# Reading a nanobody interface, mutation by mutation

The starting design is a 121-residue nanobody (VHH) set against a TOPRIM nucleotidyl transferase/hydrolase domain-containing protein from Enterobacteriaceae, possibly just one domain of it. All structures and binding changes here are computed, not measured.

Target: LIMAVKKFAIILVEGDTEKALFQDFKTLLGYPIKKIVIANLWNVNINKYMPALTENSEIIVVFDTDRIENLDRFKNNLNLLKAKKHTIHLFQQTSNFEDELA

Starting design: QVQLQESGGGLVQAGGSLRLSCAASGTLYRISIMGWYRQAPGKEREFVAAIANSGSTDYADSVKGRFTISRDNAKNTVYLQMNSLKPEDTAVYYCAVFLIRPGRLDVKEYWGQGTQVTVSS

In silico complex, binder last:
Amino acid sequence: LIMAVKKFAIILVEGDTEKALFQDFKTLLGYPIKKIVIANLWNVNINKYMPALTENSEIIVVFDTDRIENLDRFKNNLNLLKAKKHTIHLFQQTSNFEDELA
Amino acid sequence: QVQLQESGGGLVQAGGSLRLSCAASGTLYRISIMGWYRQAPGKEREFVAAIANSGSTDYADSVKGRFTISRDNAKNTVYLQMNSLKPEDTAVYYCAVFLIRPGRLDVKEYWGQGTQVTVSS
Repeated sequence: LIMAVKKFAIILVEGDTEKALFQDFKTLLGYPIKKIVIANLWNVNINKYMPALTENSEIIVVFDTDRIENLDRFKNNLNLLKAKKHTIHLFQQTSNFEDELA
Repeated sequence: QVQLQESGGGLVQAGGSLRLSCAASGTLYRISIMGWYRQAPGKEREFVAAIANSGSTDYADSVKGRFTISRDNAKNTVYLQMNSLKPEDTAVYYCAVFLIRPGRLDVKEYWGQGTQVTVSS
């Protein structure tokens, strides 16, 4: 799915493990990733990250539902993203995340 | 399009129990979070409990330990077991389904008509 991205992407990930993985995609495999930001949509307000989300980048949000928390915050974050950006992609992180990238 | 059918509300004495059910019909996306909200007269609708298709749950602090949410994925039905009910639990309880489609951002939210729960002292 990342290989289908035609523009440089900004990746929103939930934590350090995912950040390291996508950093390897960027640096070792040459994936077109502009930056990788830790922003767990269950526990932060996405508004503070909006200035870093440039209008001409594709935004990829990597999330999971294995540990849900504060559903209203999560919903509000997704609605704010929907309202602001013309290209937002959602990827559910599963136990087979690496397999989905293959 | 999703339709929600709630059942199980009613009148109960404080300390009693009720079990709410909500069956969802129609096409559910790969990712679904089902849950319950409630609204007492003169108050804003508030979150009660939610459960993802993974089985992960979250509860409002006011109901932790007393309410249990569960779901039957084969029947697309969510349940709320309400024990040790208090007068402050009196409200209209709404079933809600939040759907997320992987890929291009596509989120949808559906609500039931509500079922009255009244807890007498």

Numbering is sequential along each chain, with no antibody scheme applied. The binder's CDR2 lies along the target loop from Thr65 to Asn70. CDR1 reaches target Trp42, Phe63, Leu71, Gln92 and Glu100, while framework residues Tyr37 and Phe47 meet the helix beginning at target Leu71. CDR3 covers that helix's Phe74, Lys75 and Leu78 and forms backbone hydrogen bonds with a target strand at Ile88 and Leu90.

Each variant adds mutations to the template, the best binder so far, and is compared with it.

## S54P, F98M, L105F

What do these mutations do to binding?

Prediction: They weaken it greatly.

In the template, Ser54 hydrogen-bonds to the backbone of target Thr65, Phe98 rests on the target helix, and Leu105 sits among target Leu81, Lys82, Ile88 and Leu90. Proline removes a hydroxyl and constrains CDR2, while methionine replaces a rigid ring with a flexible chain. The variant has no reliable pose, so the cause stays uncertain.

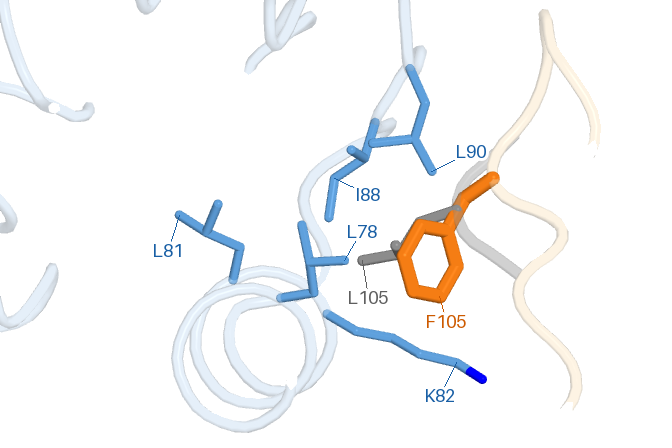
L105F near target Leu81, Lys82, Ile88 and Leu90, with the old side chain gray, the new one orange and target residues blue. Each close-up shows one of several predicted models, with close polar atoms joined by dashes; the text goes by what most predictions agree on, which may be fewer bonds.

## S54T, S56G, P102N

True or false: relative to the template, these mutations would favor binding.

Prediction: True.

Thr54 keeps serine's bond to the target Thr65 backbone and adds hydrogen bonding and packing with that residue. Gly56 trades serine's contacts with target Asp66 and Ile68 for a backbone bond to Thr65. In CDR3, Pro102 only grazed target Leu90, whereas Asn102 lies against Phe91 and bonds to the Gln92 backbone. These gains plausibly outweigh some lost packing by binder Ala52 and Ile100. This variant becomes the template.

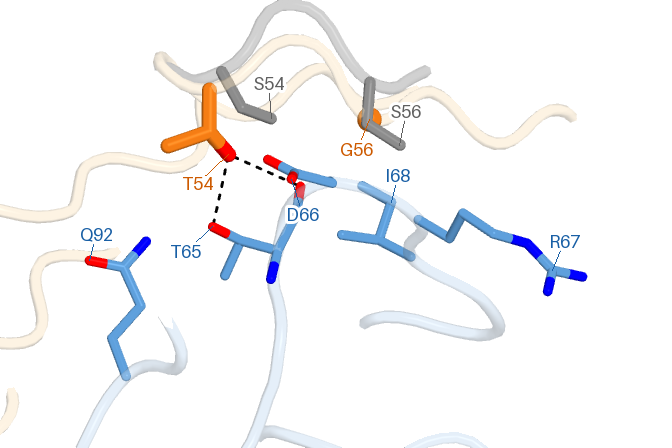
S56G and S54T beside target Thr65, Asp66 and Ile68.

## T54V, D58N, R101H

Would you expect these mutations to destabilise the complex?

Prediction: Yes, it is likely destabilised severely.

Valine has threonine's shape without its hydroxyl, and keeps only a bond from its own backbone to target Thr65. Asn58 bonds to the backbone of target Ile68 and Glu69 instead of Asn70. Position 101 remains peripheral. Rearranged CDR2 hydrogen bonds may explain the drop, though binder Tyr37 also loses its bond to target Lys75.

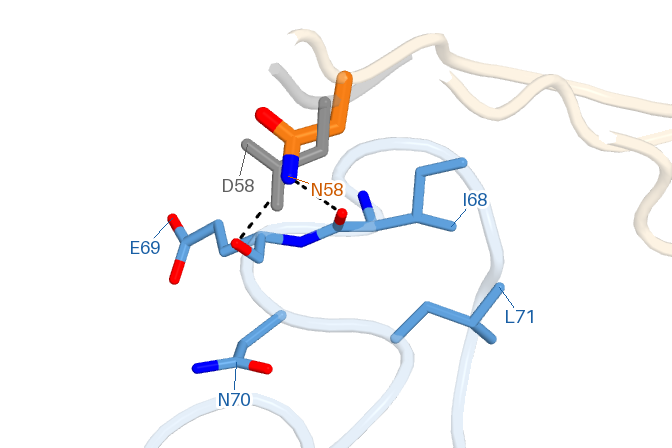
D58N beside target Ile68, Glu69 and Asn70.

## G56P, L105G, E109V

Say whether this combination raises binding.

Prediction: It doesn't; it lowers it sharply.

No dependable pose emerges. Proline lacks the backbone NH and flexibility of Gly56, which bonds to target Thr65. Glycine strips away the side chain packed against target Ile88 and Leu90, and valine cannot replace Glu109's salt bridge to target Lys75. Any of these could be costly.

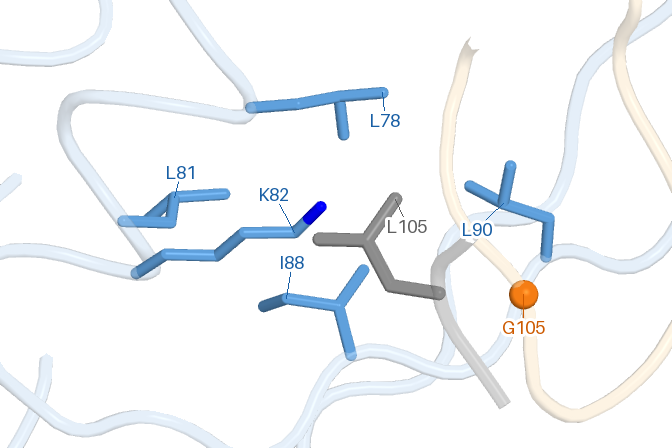
L105G near target Lys82, Ile88 and Leu90.

## A52T, N53D, F98L

Estimate whether these mutations improve, impair or maintain binding.

Prediction: They likely improve it.

Ala52 hardly reached the target loop, but Thr52 packs against its Thr65 and Ile68 and bonds to the Thr65 backbone. Asp53 bonds to target Gln92, where Asn53 had no lasting partner, and binder Thr54 gains a bond to target Asp66. Leu98 keeps only Lys75 of phenylalanine's target partners, so the benefit probably comes from CDR2. This variant is the new template.

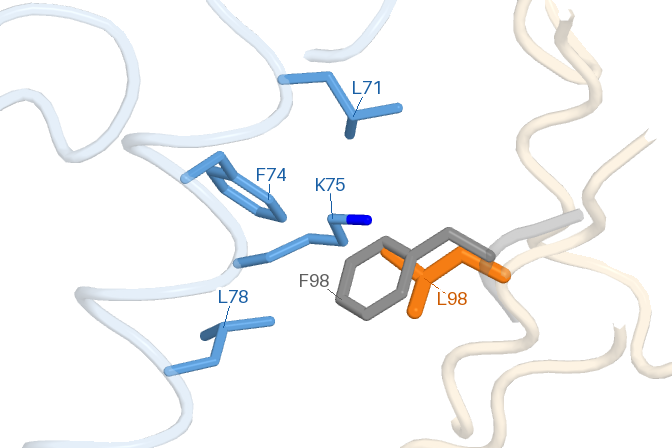
F98L against target Phe74, Lys75 and Leu78.

## R30L, T57I, E109Y

What does this trio do to binding?

Prediction: It weakens binding greatly.

The variant cannot be placed with confidence. Binder Arg30 and Thr57 only skim the template's interface, whereas Glu109 pairs with target Lys75. Tyrosine has no negative charge to offer, making the lost salt bridge the leading suspect.

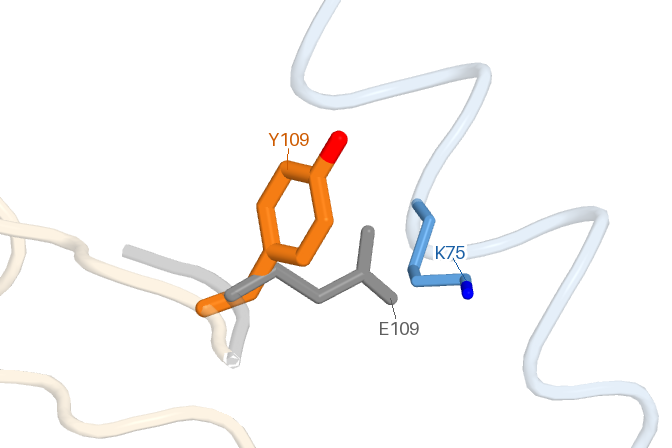
E109Y near target Lys75, with the variant laid onto the earlier design's pose.

## I33A, L98M, N102Y

True or false: this set would favor binding.

Prediction: False; it would strongly disfavor it.

Alanine is probably too short to replace Ile33 against target Trp42 and Leu71. Methionine alters the packing on target Lys75, and tyrosine removes the amide that bonds to the target Gln92 backbone. Without a credible pose, these effects cannot be separated.

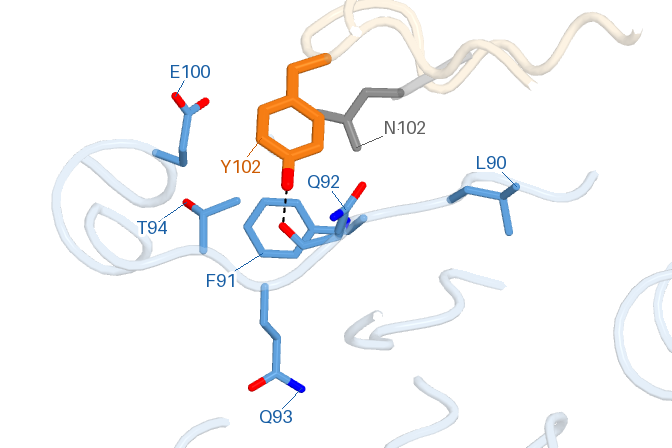
N102Y near target Phe91 and Gln92.

## T52I, T54V, G103Y

Would you expect this combination to destabilise the complex?

Prediction: Yes, probably by a large margin.

Both CDR2 mutations remove hydroxyls that bond to the target loop around Thr65, likely leaving its polar groups short of partners. Tyrosine also adds bulk where Gly103 pairs with the backbone of target Leu90. No convincing pose is found to test either explanation.

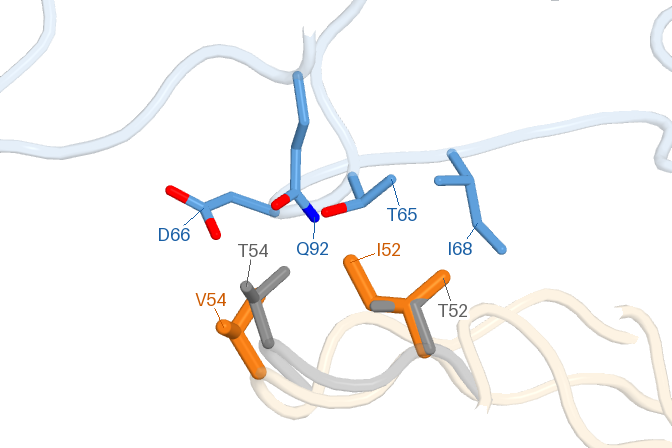
T52I and T54V near target Thr65, Asp66 and Ile68, with the variant laid onto the earlier design's pose.

## R30L, R101N, N102Y

Say whether these mutations raise binding.

Prediction: They don't; they lower it.

Leu30 loses a marginal contact with target Glu100, and position 101 still just brushes target Leu90. The clearest change is at 102, where tyrosine gives up asparagine's packing on target Phe91 and its bond to the Gln92 backbone. A larger side chain need not make better contact.

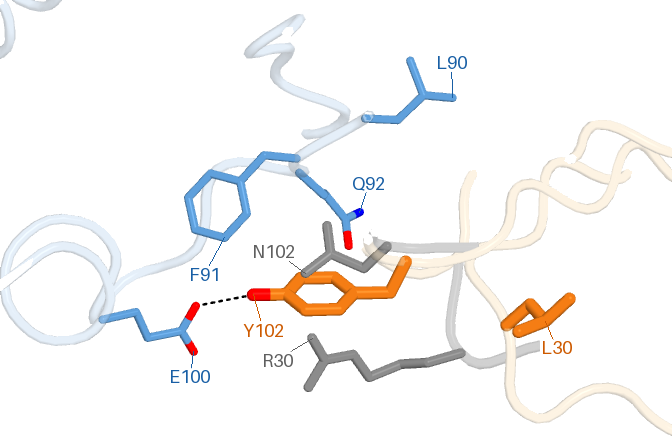
N102Y and R30L near target Phe91, Gln92 and Glu100.

## I31S, L105D, E109D

Estimate whether this set improves, impairs or maintains binding.

Prediction: It likely impairs binding severely.

The pose becomes unreliable. Serine shrinks the side chain lying on target Phe63 and Gln92, and Asp105 brings a charge to the greasy surface of target Ile88 and Leu90, where shedding water should be costly. Asp109 keeps its charge but has less reach toward target Lys75.

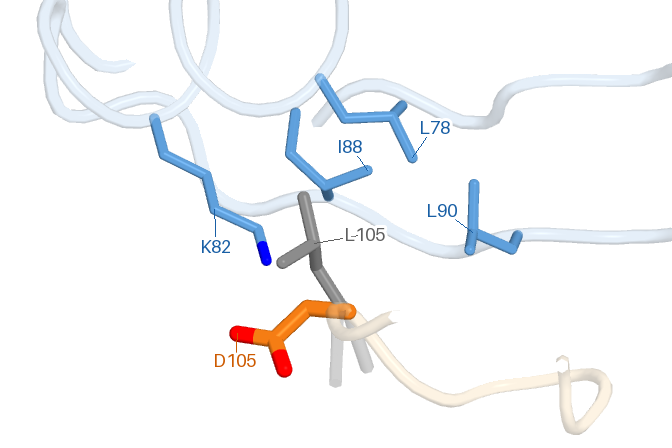
L105D near target Lys82, Ile88 and Leu90.

## R30K, T54R, N102Q

What do these mutations do to binding?

Prediction: Nothing notable; binding holds steady.

Arg54 exchanges threonine's hydrogen bonds for a salt bridge to target Asp64, packing on Asp66 and a bond to the Gln93 backbone. Binder Gly56 loses its bond to target Thr65, while Asp53 gains one. Gln102 preserves asparagine's contacts, and Lys30 stays marginal. Gains and losses appear to cancel, and the template is retained.

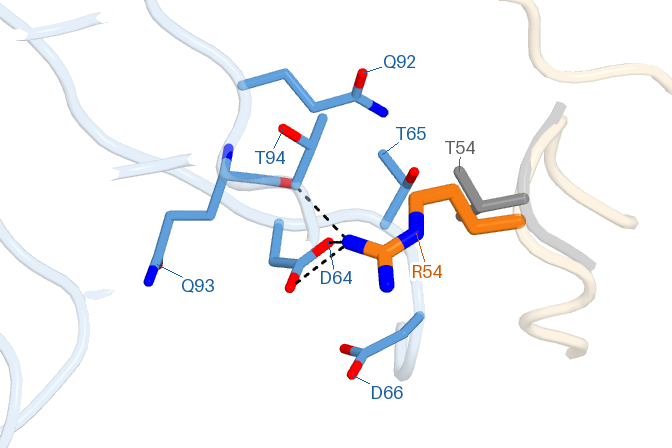
T54R among target Asp64, Thr65, Asp66 and Gln93.

## T52I, I100L, L105F

True or false: these mutations would favor binding.

Prediction: False; they would disfavor it heavily.

All the new side chains are hydrophobic, yet no trustworthy pose results. Ile52 cannot make threonine's bond to the target Thr65 backbone. Leu100 moves a branch point against target Phe63, Phe74 and Leu90, and Phe105 enlarges the side chain beside target Ile88. Which change matters most is unresolved.

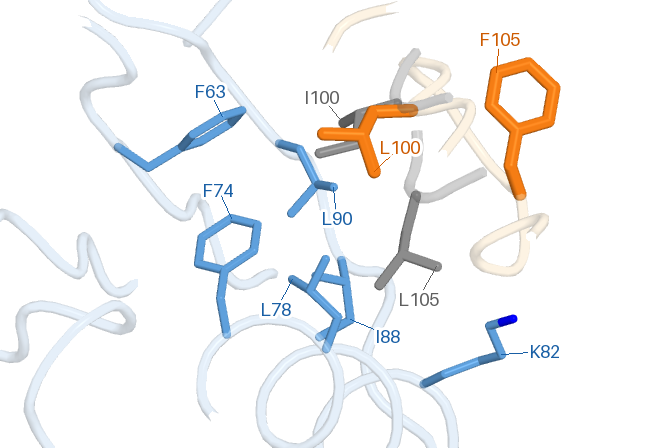
L105F and I100L near target Phe63, Phe74, Ile88 and Leu90, with the variant laid onto the earlier design's pose.

## I31V, T54G, N102T

Would you expect this trio to destabilise the complex?

Prediction: Yes, it is likely destabilised.

Val31 still rests on target Phe63 and Gln92. Gly54, however, loses the hydrogen bonds to target Thr65 and Asp66, and Thr102 loses both the Phe91 packing and the Gln92 backbone bond. These smaller residues probably fall short of their partners. Binder Ile33 also slips off target Trp42.

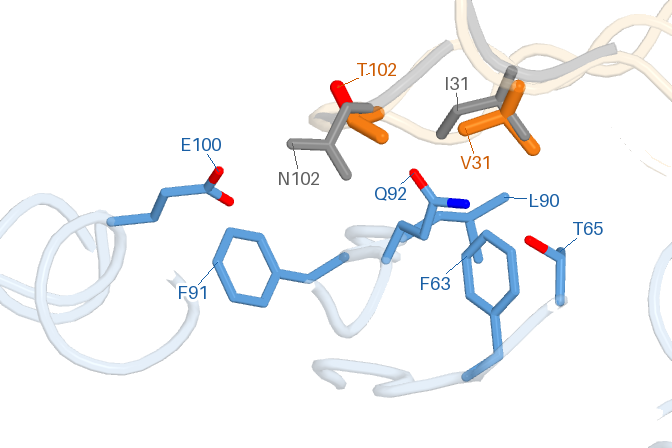
N102T and I31V near target Phe63, Phe91 and Gln92.

## T57Q, R104Q, L105F

Say whether this set raises binding.

Prediction: It does.

Phe105 gives up leucine's backbone bond to target Ile88 but spreads its packing to target Leu81 and Lys85, keeping Lys82, Ile88 and Leu90. A broad ring suits these aliphatic surfaces, lysine stems included. Gln57 is peripheral, and Gln104 drops arginine's contact with target Thr87. Elsewhere, binder Arg30 bonds to target Gln92 and Ile33 reaches target Phe74.

The ring is a plausible source of the gain, which suggests that its earlier variants suffered from their accompanying mutations. This variant becomes the template.

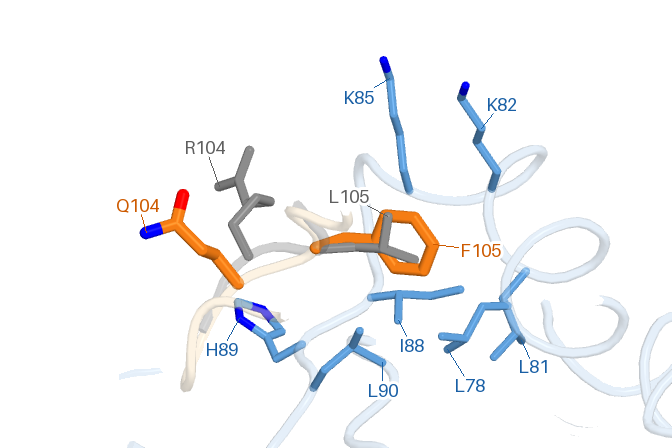
L105F and R104Q near target Leu81, Lys82, Lys85, Ile88 and Leu90.

## D58S, G103F, F105I

Estimate whether these mutations improve, impair or maintain binding.

Prediction: They likely impair it greatly.

Phe103 keeps the backbone bond to target Leu90 and reaches Leu1 and Phe91, but Ile105 loses nearly all of the ring's packing. Ser58 bonds to the backbone of target Glu69 instead of Asn70, and binder Ile31 leaves target Phe63 and Gln92. The new contacts apparently cannot repay the lost hydrophobic ones.

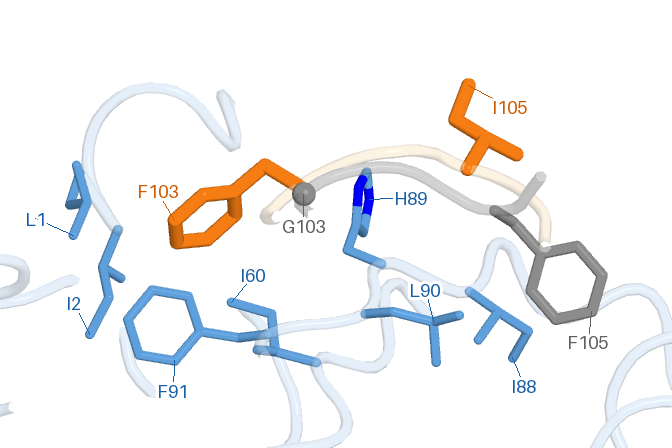
F105I and G103F near target Leu1, Ile88, Leu90 and Phe91.

## D58V, N102Y, G103A

What does this combination do to binding?

Prediction: It weakens binding sharply.

Valine cannot reproduce Asp58's bond to the target Asn70 backbone, and tyrosine again removes the amide facing target Gln92. Ala103 adds a methyl beside the target strand. With no well-defined pose, the polar losses are suspects only.

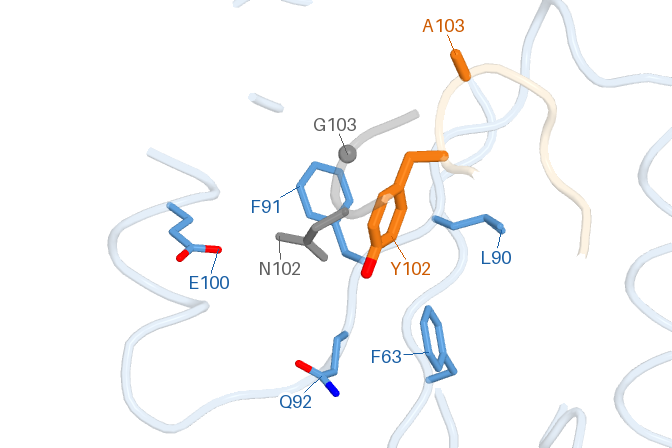
N102Y and G103A near target Leu90, Phe91 and Gln92, with the variant laid onto the earlier design's pose.

## A50G, D58R, G103S

True or false: this trio would favor binding.

Prediction: False; it would strongly disfavor it.

The placement is again uncertain. Arg58 puts a long, positive side chain where a short, negative one fits target Ile68, Glu69 and Asn70, which may be the main disruption. Gly50 removes only a faint contact with target Ile68 and Leu71, while Ser103 could disturb the pairing with the target strand.

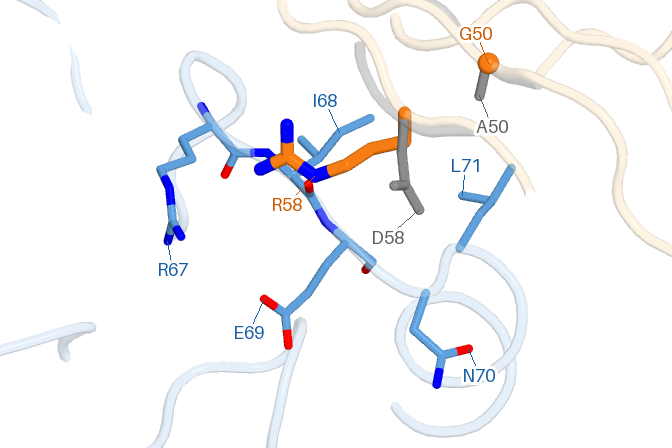
D58R and A50G near target Ile68, Glu69, Asn70 and Leu71, with the variant laid onto the earlier design's pose.

## R30N, G103A, F105L

Would you expect these mutations to destabilise the complex?

Prediction: Yes, it is likely destabilised.

Ala103 preserves the backbone bonds to target His89 and Leu90 and adds packing on Phe91, so a methyl can fit. Leu105 regains its bond to target Ile88 but loses Leu81 and Lys85, and Asn30 loses arginine's bond to target Gln92. Binder Ile33 and Leu98 shed packing too. The result is consistent with an advantage for Phe105, without isolating it.

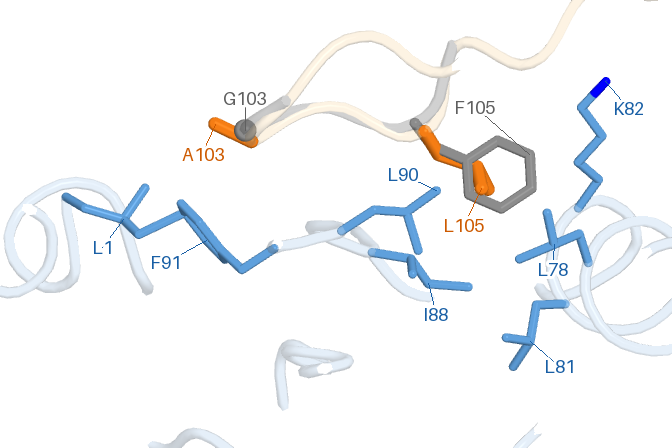
F105L and G103A near target Leu81, Ile88, Leu90 and Phe91.

## The best design

The T57Q, R104Q, L105F variant is the best overall, and it inherits S54T, S56G, P102N, A52T, N53D and F98L. Its modelled interface is confident, and it is predicted to bind far better than the start.

Final design: QVQLQESGGGLVQAGGSLRLSCAASGTLYRISIMGWYRQAPGKEREFVAAITDTGGQDYADSVKGRFTISRDNAKNTVYLQMNSLKPEDTAVYYCAVLLIRNGQFDVKEYWGQGTQVTVSS

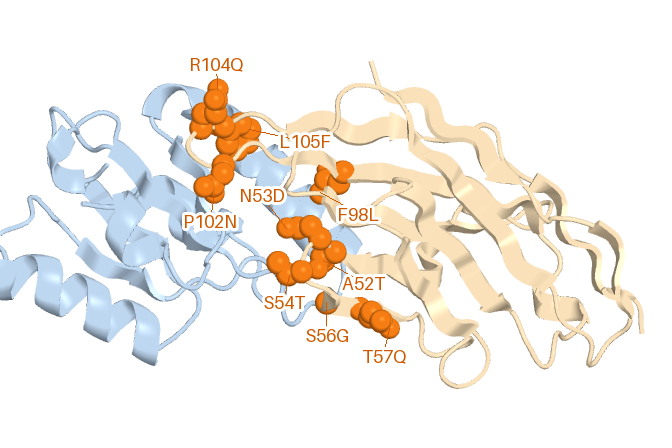
The whole final complex, with the target pale blue, the binder pale orange and side chains that differ from the start as orange spheres.

## What this target wants

Because mutations come in groups, each preference is an inference. Along the target's Thr65 to Asn70 loop, the predictions favor a compact, polar CDR2, with threonines at 52 and 54, Gly56 and Asp58, plus Asp53 reaching target Gln92. Arginine appears tolerable at 54, where it finds new partners.

On the target's helix and strands, they favor hydrophobic side chains: Ile31, Ile33, Leu98, Ile100 and a broad Phe105. Around these belong an amide at 102 for the target Gln92 backbone, Gly103 paired with the strand, and Tyr37 and Glu109 engaging target Lys75.

The predictions argue against nonpolar replacements at 52 and 54, proline in CDR2, tyrosine at 102, a smaller or charged residue at 105, and giving up Asp58, Gly103 or Glu109.